Fitting a nanobody to a tetratricopeptide repeat protein

How does a binder cover a surface where oily and charged groups lie side by side? That is the problem posed by this site on a tetratricopeptide repeat protein from Flavobacteriaceae, whose helices and loops mix leucines and aromatic rings with glutamates. Burying the former is generally favorable, while burying a charge is costly unless it finds a partner.

The target sequence is: MEPHFDGLEFELSFAYNHLGQYEKAILILKRAIENNPKYFYFYRELGFSYKNLNRIEKAEKTYRKGIKMSNNNFEKSEMAINMAQSYFELRNKEKFDEWAKLTKKYAKKGSRYAQFIDLFEQKWNEK

The starting nanobody is: QVQLQESGGGLVQPGGSLRLSCAASGSISRFAQLGWYRQAPGKQRELVAAILSDGTTAYADSVKGRFTISRDNAKNTVYLQMNSLKPEDTAVYYCTAKYSFRKGAYWGQGTQVTVSS

The predicted pose of the binder on its target:
Amino acid sequence: MEPHFDGLEFELSFAYNHLGQYEKAILILKRAIENNPKYFYFYRELGFSYKNLNRIEKAEKTYRKGIKMSNNNFEKSEMAINMAQSYFELRNKEKFDEWAKLTKKYAKKGSRYAQFIDLFEQKWNEK
Amino acid sequence: QVQLQESGGGLVQPGGSLRLSCAASGSISRFAQLGWYRQAPGKQRELVAAILSDGTTAYADSVKGRFTISRDNAKNTVYLQMNSLKPEDTAVYYCTAKYSFRKGAYWGQGTQVTVSS
Repeated sequence: MEPHFDGLEFELSFAYNHLGQYEKAILILKRAIENNPKYFYFYRELGFSYKNLNRIEKAEKTYRKGIKMSNNNFEKSEMAINMAQSYFELRNKEKFDEWAKLTKKYAKKGSRYAQFIDLFEQKWNEK
Repeated sequence: QVQLQESGGGLVQPGGSLRLSCAASGSISRFAQLGWYRQAPGKQRELVAAILSDGTTAYADSVKGRFTISRDNAKNTVYLQMNSLKPEDTAVYYCTAKYSFRKGAYWGQGTQVTVSS
């Protein structure tokens, strides 16, 4: 654990993401990961930043790393549903199904994230 | 556990100033981030200013140079000084506080700011 790592980089990147200043968040998070590559929180926020810039392949790569590092199924399901939503919007059925399955693997049946997947699947067939 | 209460909102003419205050029921020194969000009618809630525990600030582009966030740990109070107000600043303003690495925040009830000629 680095002595000057006390959450400030995370909190600043979180603020920039909420301000819609995703490029500023990415700069901080990439530096934070170089210094502390094992903290899944940075990958979760970085994936969110890439997703919101429509850099979907970078978001996917980043979220896979975050999911691999996390021991928390709720956090894994939250990261996975972001990718499922992205591929739903892109109309990529194969990738959507992959990420939807992964979301449900980590989410409890009947939970909010499982319900979101069910809604996306329903809406997929509506045109 | 921590309750936040905003005050200082009201009706003001374009070009005017207001100072919002947010009183906390407990110590604010332990929060990693304090902030102000706003929600205009028909719009999503948006962050306008944040201040971190080390004093670092971040602002939305739409308010940078006009708004200043500050804090007084001794009084457990967060401030938003709003200068050069525009009709576009009309919104309900919410004070927030969050601990490090938490996604959730404590929220106040909001205070209305109306900028109208």

All structures and outcomes here are computed from predicted interfaces, not measured. Residues are numbered sequentially along each chain, without an antibody numbering scheme. Every mutation is in the binder, and each candidate is compared with the parent sequence, the best design up to that point.

What happens on changing alanine 58 to valine, where CDR2 rests against the target's Tyr16? Affinity is expected to fall sharply. The model finds no reliable binding arrangement, perhaps because a branched side chain needs more room than this spot offers.

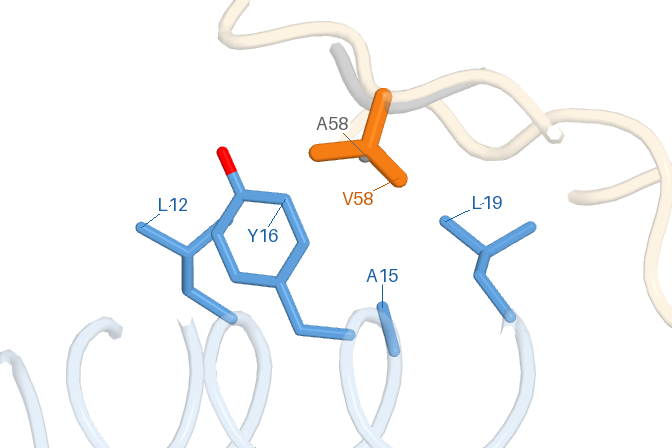
Alanine 58 to valine near target Leu12, Ala15, Tyr16 and Leu19, with the old side chain gray, the new one orange and target residues blue. Dashes in these pictures mark polar contacts in a single prediction; a bond that most other predictions lack is treated as absent in the text.

What about combining alanine 32 to lysine, phenylalanine 101 to glycine and lysine 103 to leucine? On the target, Ala32 touches Glu11; Phe101 contacts Phe5, Gly7, Phe10 and Tyr41 and hydrogen-bonds through its backbone to Glu11; and Lys103 meets Arg44 and pairs with Glu78. The combination is expected to enhance affinity and becomes the parent sequence. Lys32 reaches target Leu8 and forms a salt bridge with Glu11, which the binder's Lys98 gives up. Gly101 and Leu103 contribute little contact, but binder Arg102 now reaches target Tyr41. No single mutation can be credited.

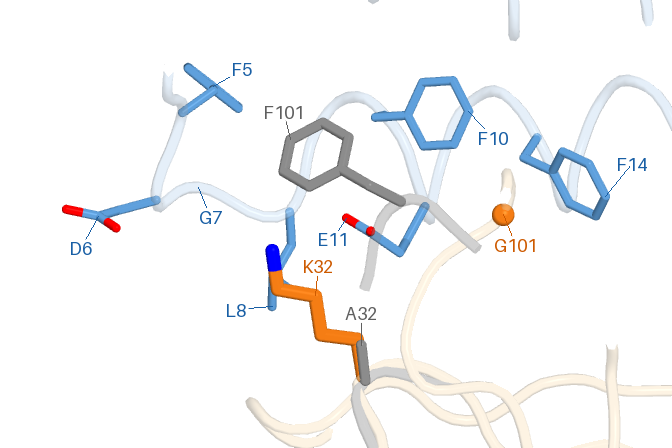
Phenylalanine 101 to glycine and alanine 32 to lysine near target Leu8, Phe10 and Glu11, with the old binder laid onto the new pose.

How does alanine 58 to valine fare alongside serine 100 to glycine? Ala58 still lies against target Tyr16, and Ser100 only grazes Glu11. A large loss of affinity is expected. Val58 touches target Tyr16 and Leu19, but Lys32 loses Leu8 and cedes its salt bridge to Lys98. Valine may push the binder out of position, though the glycine could also contribute.

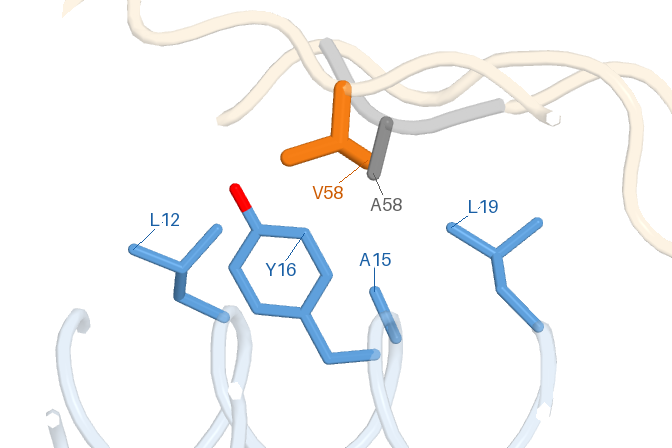
Alanine 58 to valine beside target Tyr16 and Leu19.

What follows from leucine 52 to arginine with glycine 101 to asparagine? Leu52 sits among target Leu8, Glu11 and Leu12, while Gly101 skims Phe10, Glu11 and Phe14. The pair is expected to reduce affinity greatly, and no dependable pose emerges. A charge between leucines is a plausible cause, as is crowding at 101.

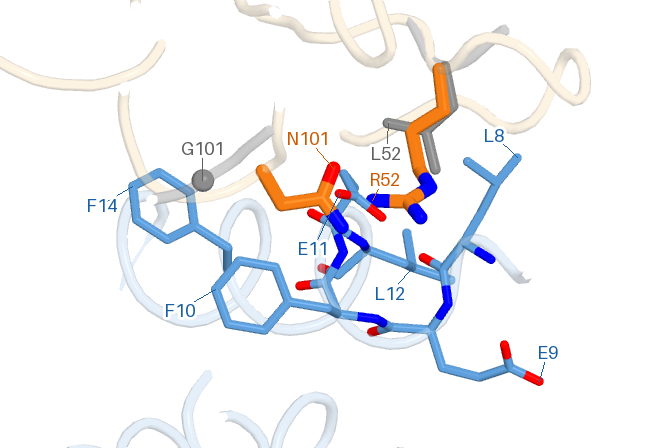
Leucine 52 to arginine and glycine 101 to asparagine near target Leu8, Phe10, Glu11 and Leu12, with the variant laid onto the earlier pose.

What does glutamine 33 to leucine do in CDR1, where the glutamine now only brushes target Glu11, Phe14 and Ala15? It is expected to enhance affinity and joins the parent sequence. Leu33 settles against Glu11, although Lys32 loses its salt bridge there. A nonpolar group probably suits this spot, since even glutamate has a hydrocarbon stem to lean on.

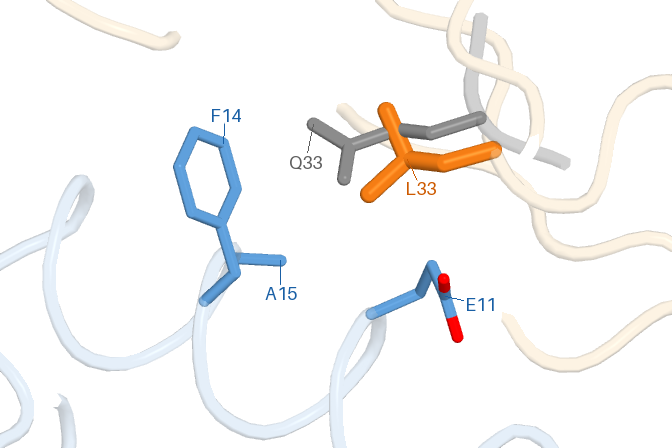
Glutamine 33 to leucine beside target Glu11, Phe14 and Ala15.

And leucine 33 to glutamate, replacing that contact with target Glu11? Here affinity is expected to drop steeply. Glu33 hardly reaches the target and the pose shifts, costing both Leu52's contact and Gly101's backbone hydrogen bond with Glu11. Repulsion between the two acids is the likely reason.

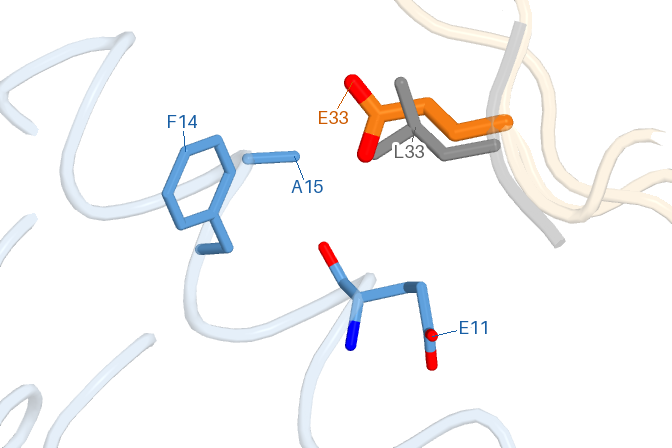
Leucine 33 to glutamate beside target Glu11, Phe14 and Ala15.

What is the effect of threonine 56 to glycine, at a residue resting on target Leu12? The mutation is expected to reduce affinity. Gly56 keeps no lasting contact, and Lys32 loses a hydrogen bond to the backbone of target Phe5. Threonine presumably supplies useful cover for Leu12.

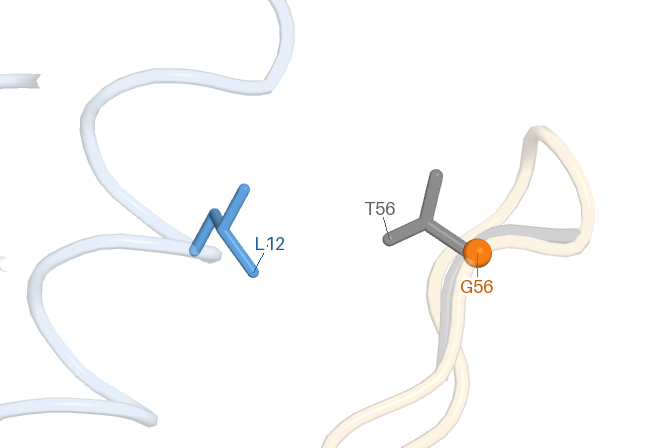
Threonine 56 to glycine beside target Leu12.

How do tyrosine 59 to serine, serine 100 to aspartate and arginine 102 to lysine work together? Tyr59 bonds through its backbone to target Gln21, Ser100 grazes Phe5 and Glu11, and Arg102 contacts Tyr41 and the like-charged Arg44 while pairing with Glu78. Much weaker binding is expected. Ser59 keeps the backbone bond, Lys102 touches target Tyr39 and Tyr41 without the salt bridge, and Lys32 loses its bond to Gly7. Placing Asp100 near target Glu11 may add repulsion.

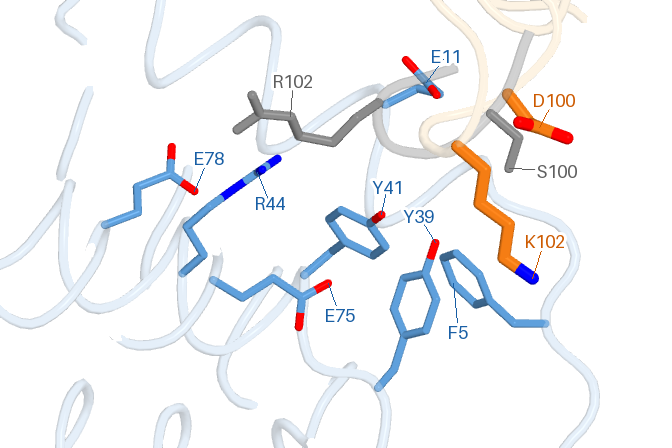
Arginine 102 to lysine and serine 100 to aspartate near target Glu11, Tyr39, Tyr41, Arg44 and Glu78.

What of lysine 32 to histidine with serine 100 to asparagine? Lys32 bonds to the backbone of target Phe5 and Gly7 and touches Leu8 and Glu11; Ser100 makes only glancing contact. This candidate is expected to reduce affinity substantially. His32 retains only Leu8, while Asn100 meets target Phe5 and Lys98 regains its bridge to Glu11. Histidine is probably too short to replace lysine's hydrogen bonds.

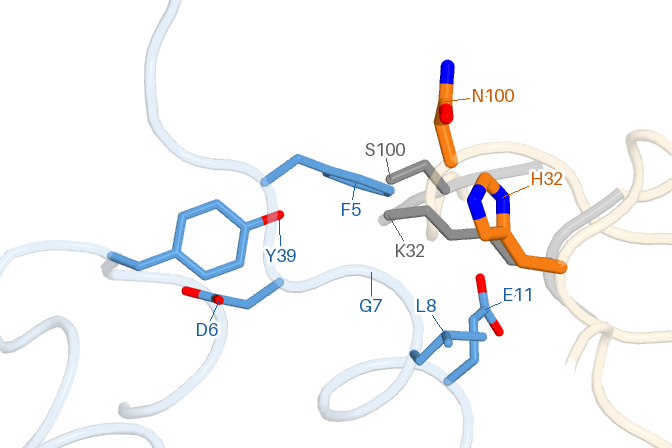
Lysine 32 to histidine and serine 100 to asparagine near target Phe5, Gly7, Leu8 and Glu11.

Where do tyrosine 59 to methionine and leucine 103 to aspartate lead? Tyr59 has its backbone bond to target Gln21, and Leu103 now touches Glu2. Affinity is expected to stay about level, so the parent sequence stands. Met59 preserves the bond, which needs no particular side chain, and Asp103 makes no stable contact. Neither side chain seems to matter much.

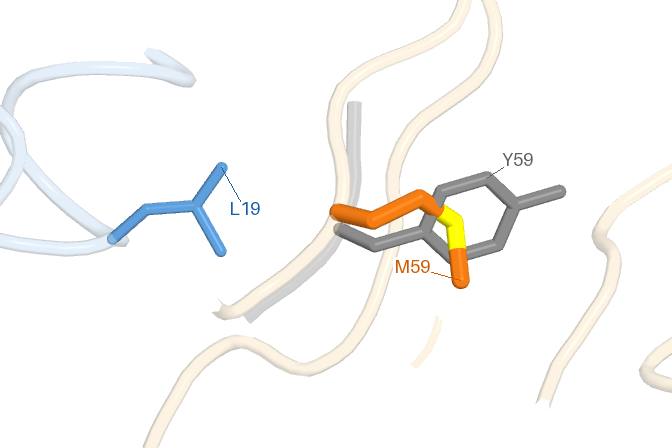
Tyrosine 59 to methionine near target Leu19.

What comes of leucine 33 to tyrosine plus arginine 102 to tyrosine? Leu33 lies on target Glu11, and Arg102 sits by Tyr41 and Arg44, bridging to Glu78. Together they are expected to enhance affinity, and both enter the parent sequence. Tyr33 spans target Glu11, Phe14 and Ala15. Tyr102 contacts Phe10, Phe14, Tyr41 and Arg44 and hydrogen-bonds to Glu45, including its backbone. Broader ring contacts and relief from arginine facing arginine probably help, though the two mutations' shares are unknown.

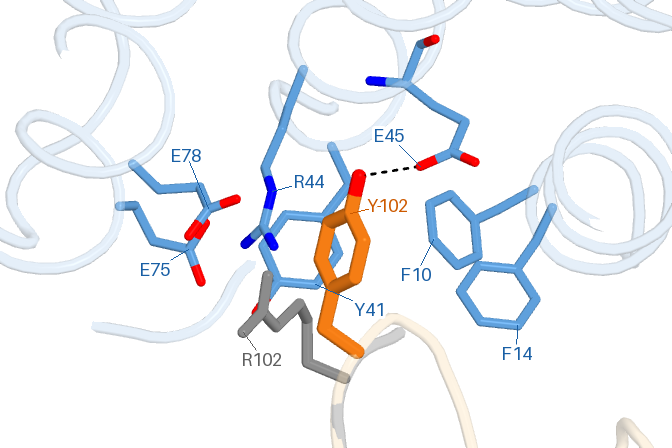
Arginine 102 to tyrosine among target Phe10, Phe14, Tyr41, Arg44 and Glu45.

How does serine 53 to phenylalanine turn out, given that the serine just grazes target Leu8? It is expected to reduce affinity. Phe53 lies against target Gly7 and Leu8, but Lys32 loses Leu8 and both backbone bonds. The ring appears to displace a more valuable neighbor.

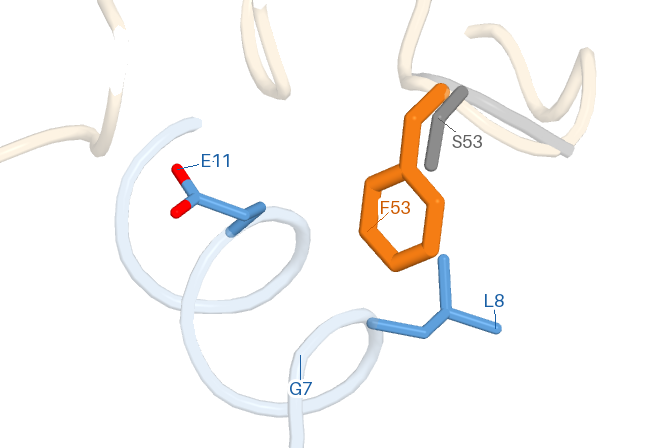
Serine 53 to phenylalanine beside target Gly7 and Leu8.

What if glycine 101 to phenylalanine restores the starting residue, where glycine bonds through its backbone to target Glu11? A large drop in affinity is expected. Phe101 touches target Phe10 and Tyr41, but the backbone bond disappears, Tyr102 loses Phe10 and Phe14, and Lys32 loses Gly7. The adjacent rings seem to compete for space.

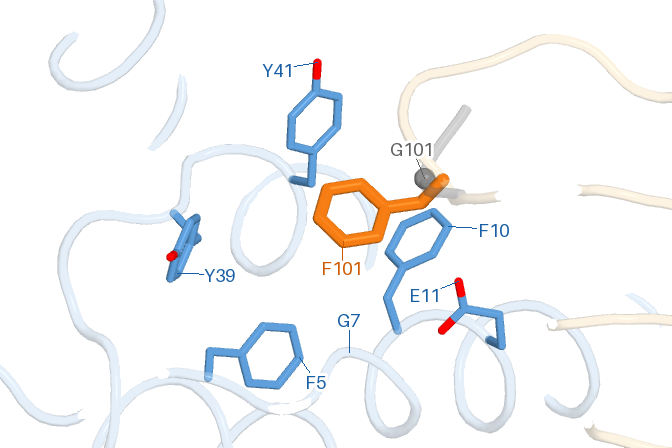
Glycine 101 to phenylalanine near target Phe10, Glu11 and Tyr41.

What about tyrosine 33 to glutamine with glycine 101 to alanine? Tyr33 covers target Glu11, Phe14 and Ala15, and Gly101 bonds to Glu11. These mutations are expected to reduce affinity markedly. Gln33 bonds to the backbone of target Glu11, and Ala101 keeps its bond and touches Phe10. However, Tyr102 loses Phe14 and its bond to the Glu45 backbone, and Lys32 loses Gly7. The missing ring, the added methyl or both may be responsible.

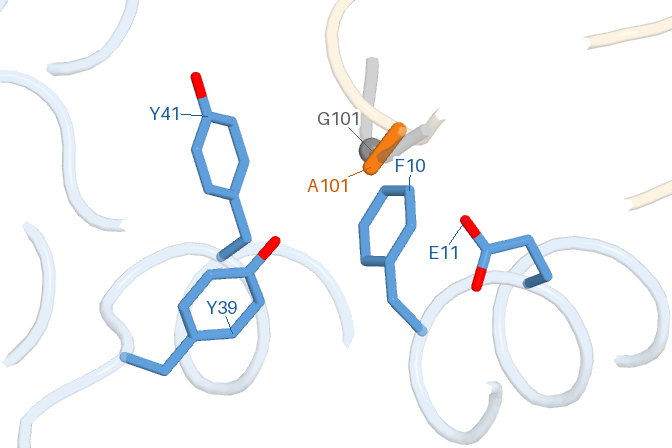
Glycine 101 to alanine near target Phe10, Glu11 and Tyr41.

What results from leucine 52 to isoleucine with tyrosine 102 to arginine? Leu52 contacts target Leu8, Glu11 and Leu12, while Tyr102 sits in the aromatic cluster and bonds to Glu45. Affinity is expected to decline. Ile52 keeps the same partners; Arg102 retains Phe10 and Tyr41 and pairs with target Glu2, but gives up Phe14, Arg44 and Glu45. That exchange is the likelier cause.

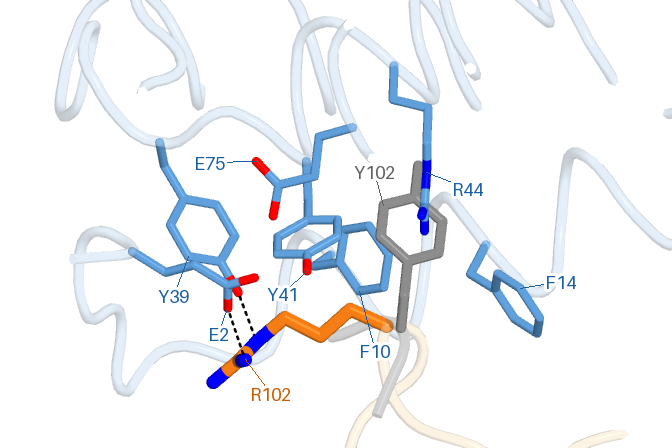
Tyrosine 102 to arginine near target Glu2, Phe10, Phe14 and Tyr41.

How do lysine 98 to asparagine, tyrosine 102 to lysine and leucine 103 to alanine combine? Lys98 leans on target Phe14, Tyr102 occupies the aromatic cluster, and Leu103 touches Glu2. The trio is expected to reduce affinity. Asn98 and Ala103 have no persistent contacts, Lys102 touches target Tyr41 and pairs with Glu2, and Lys32 loses Gly7. A salt bridge again seems insufficient compensation for the lost packing.

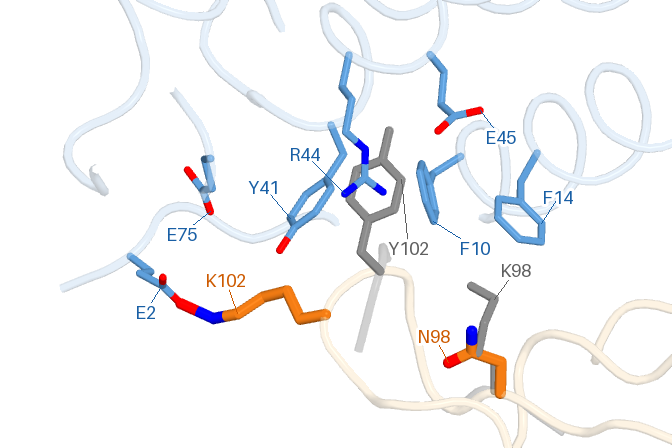
Tyrosine 102 to lysine and lysine 98 to asparagine near target Glu2, Phe14 and Tyr41.

And threonine 56 to phenylalanine with lysine 98 to threonine, at residues touching target Leu12 and Phe14 respectively? Affinity is expected to fall severely. With no trustworthy pose, contacts cannot explain the result, though an oversized ring at 56 or lost reach at 98 is conceivable.

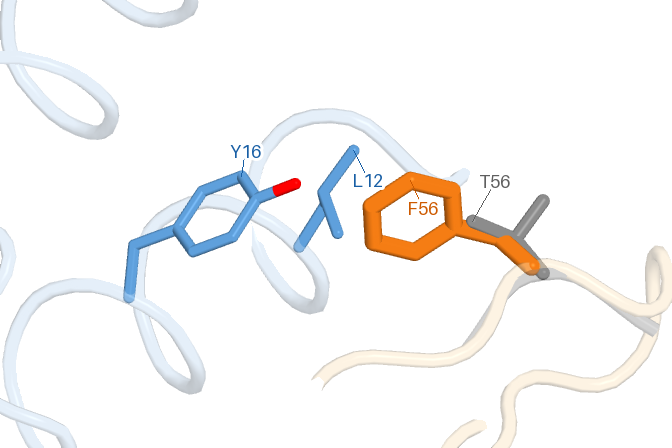
Threonine 56 to phenylalanine near target Leu12 and Tyr16, with the variant laid onto the earlier pose.

The best design overall carries Lys32, Tyr33, Gly101, Tyr102 and Leu103. Its interface is predicted with confidence, and it is expected to bind far more strongly than the starting nanobody.

Its sequence is: QVQLQESGGGLVQPGGSLRLSCAASGSISRFKYLGWYRQAPGKQRELVAAILSDGTTAYADSVKGRFTISRDNAKNTVYLQMNSLKPEDTAVYYCTAKYSGYLGAYWGQGTQVTVSS

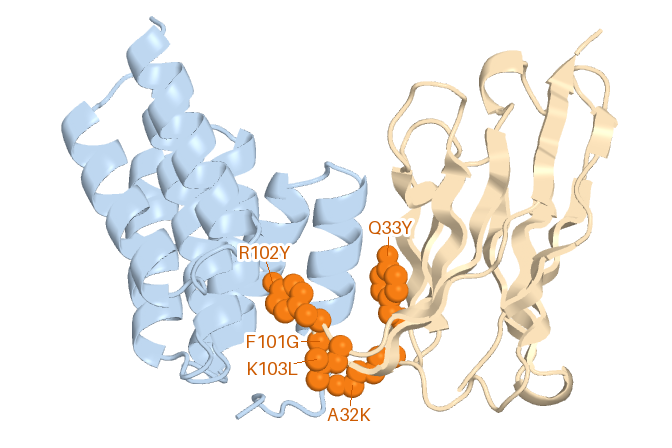
The whole final complex, with the target pale blue, the binder pale orange and side chains that differ from the start as orange spheres.

The predictions favor a binder that packs around the target's Glu11 and Phe14. That means a large uncharged side chain at 33, a tyrosine at 102 that joins the aromatic cluster and bonds to Glu45, and a glycine at 101 that leaves it room. They also favor a long lysine at 32 reaching the backbone of target Phe5 and Gly7, and keeping Lys98 against Phe14.

Along the rest of the interface, the favored design keeps an aliphatic residue at 52, threonine at 56 and alanine at 58, while its untested framework residues Tyr37 and Leu47 meet target His18. Positions 59 and 103 appear tolerant. The predictions argue against acids near target Glu11, extra bulk at binder positions 53, 58 and 101, and trading Tyr102 for a salt bridge.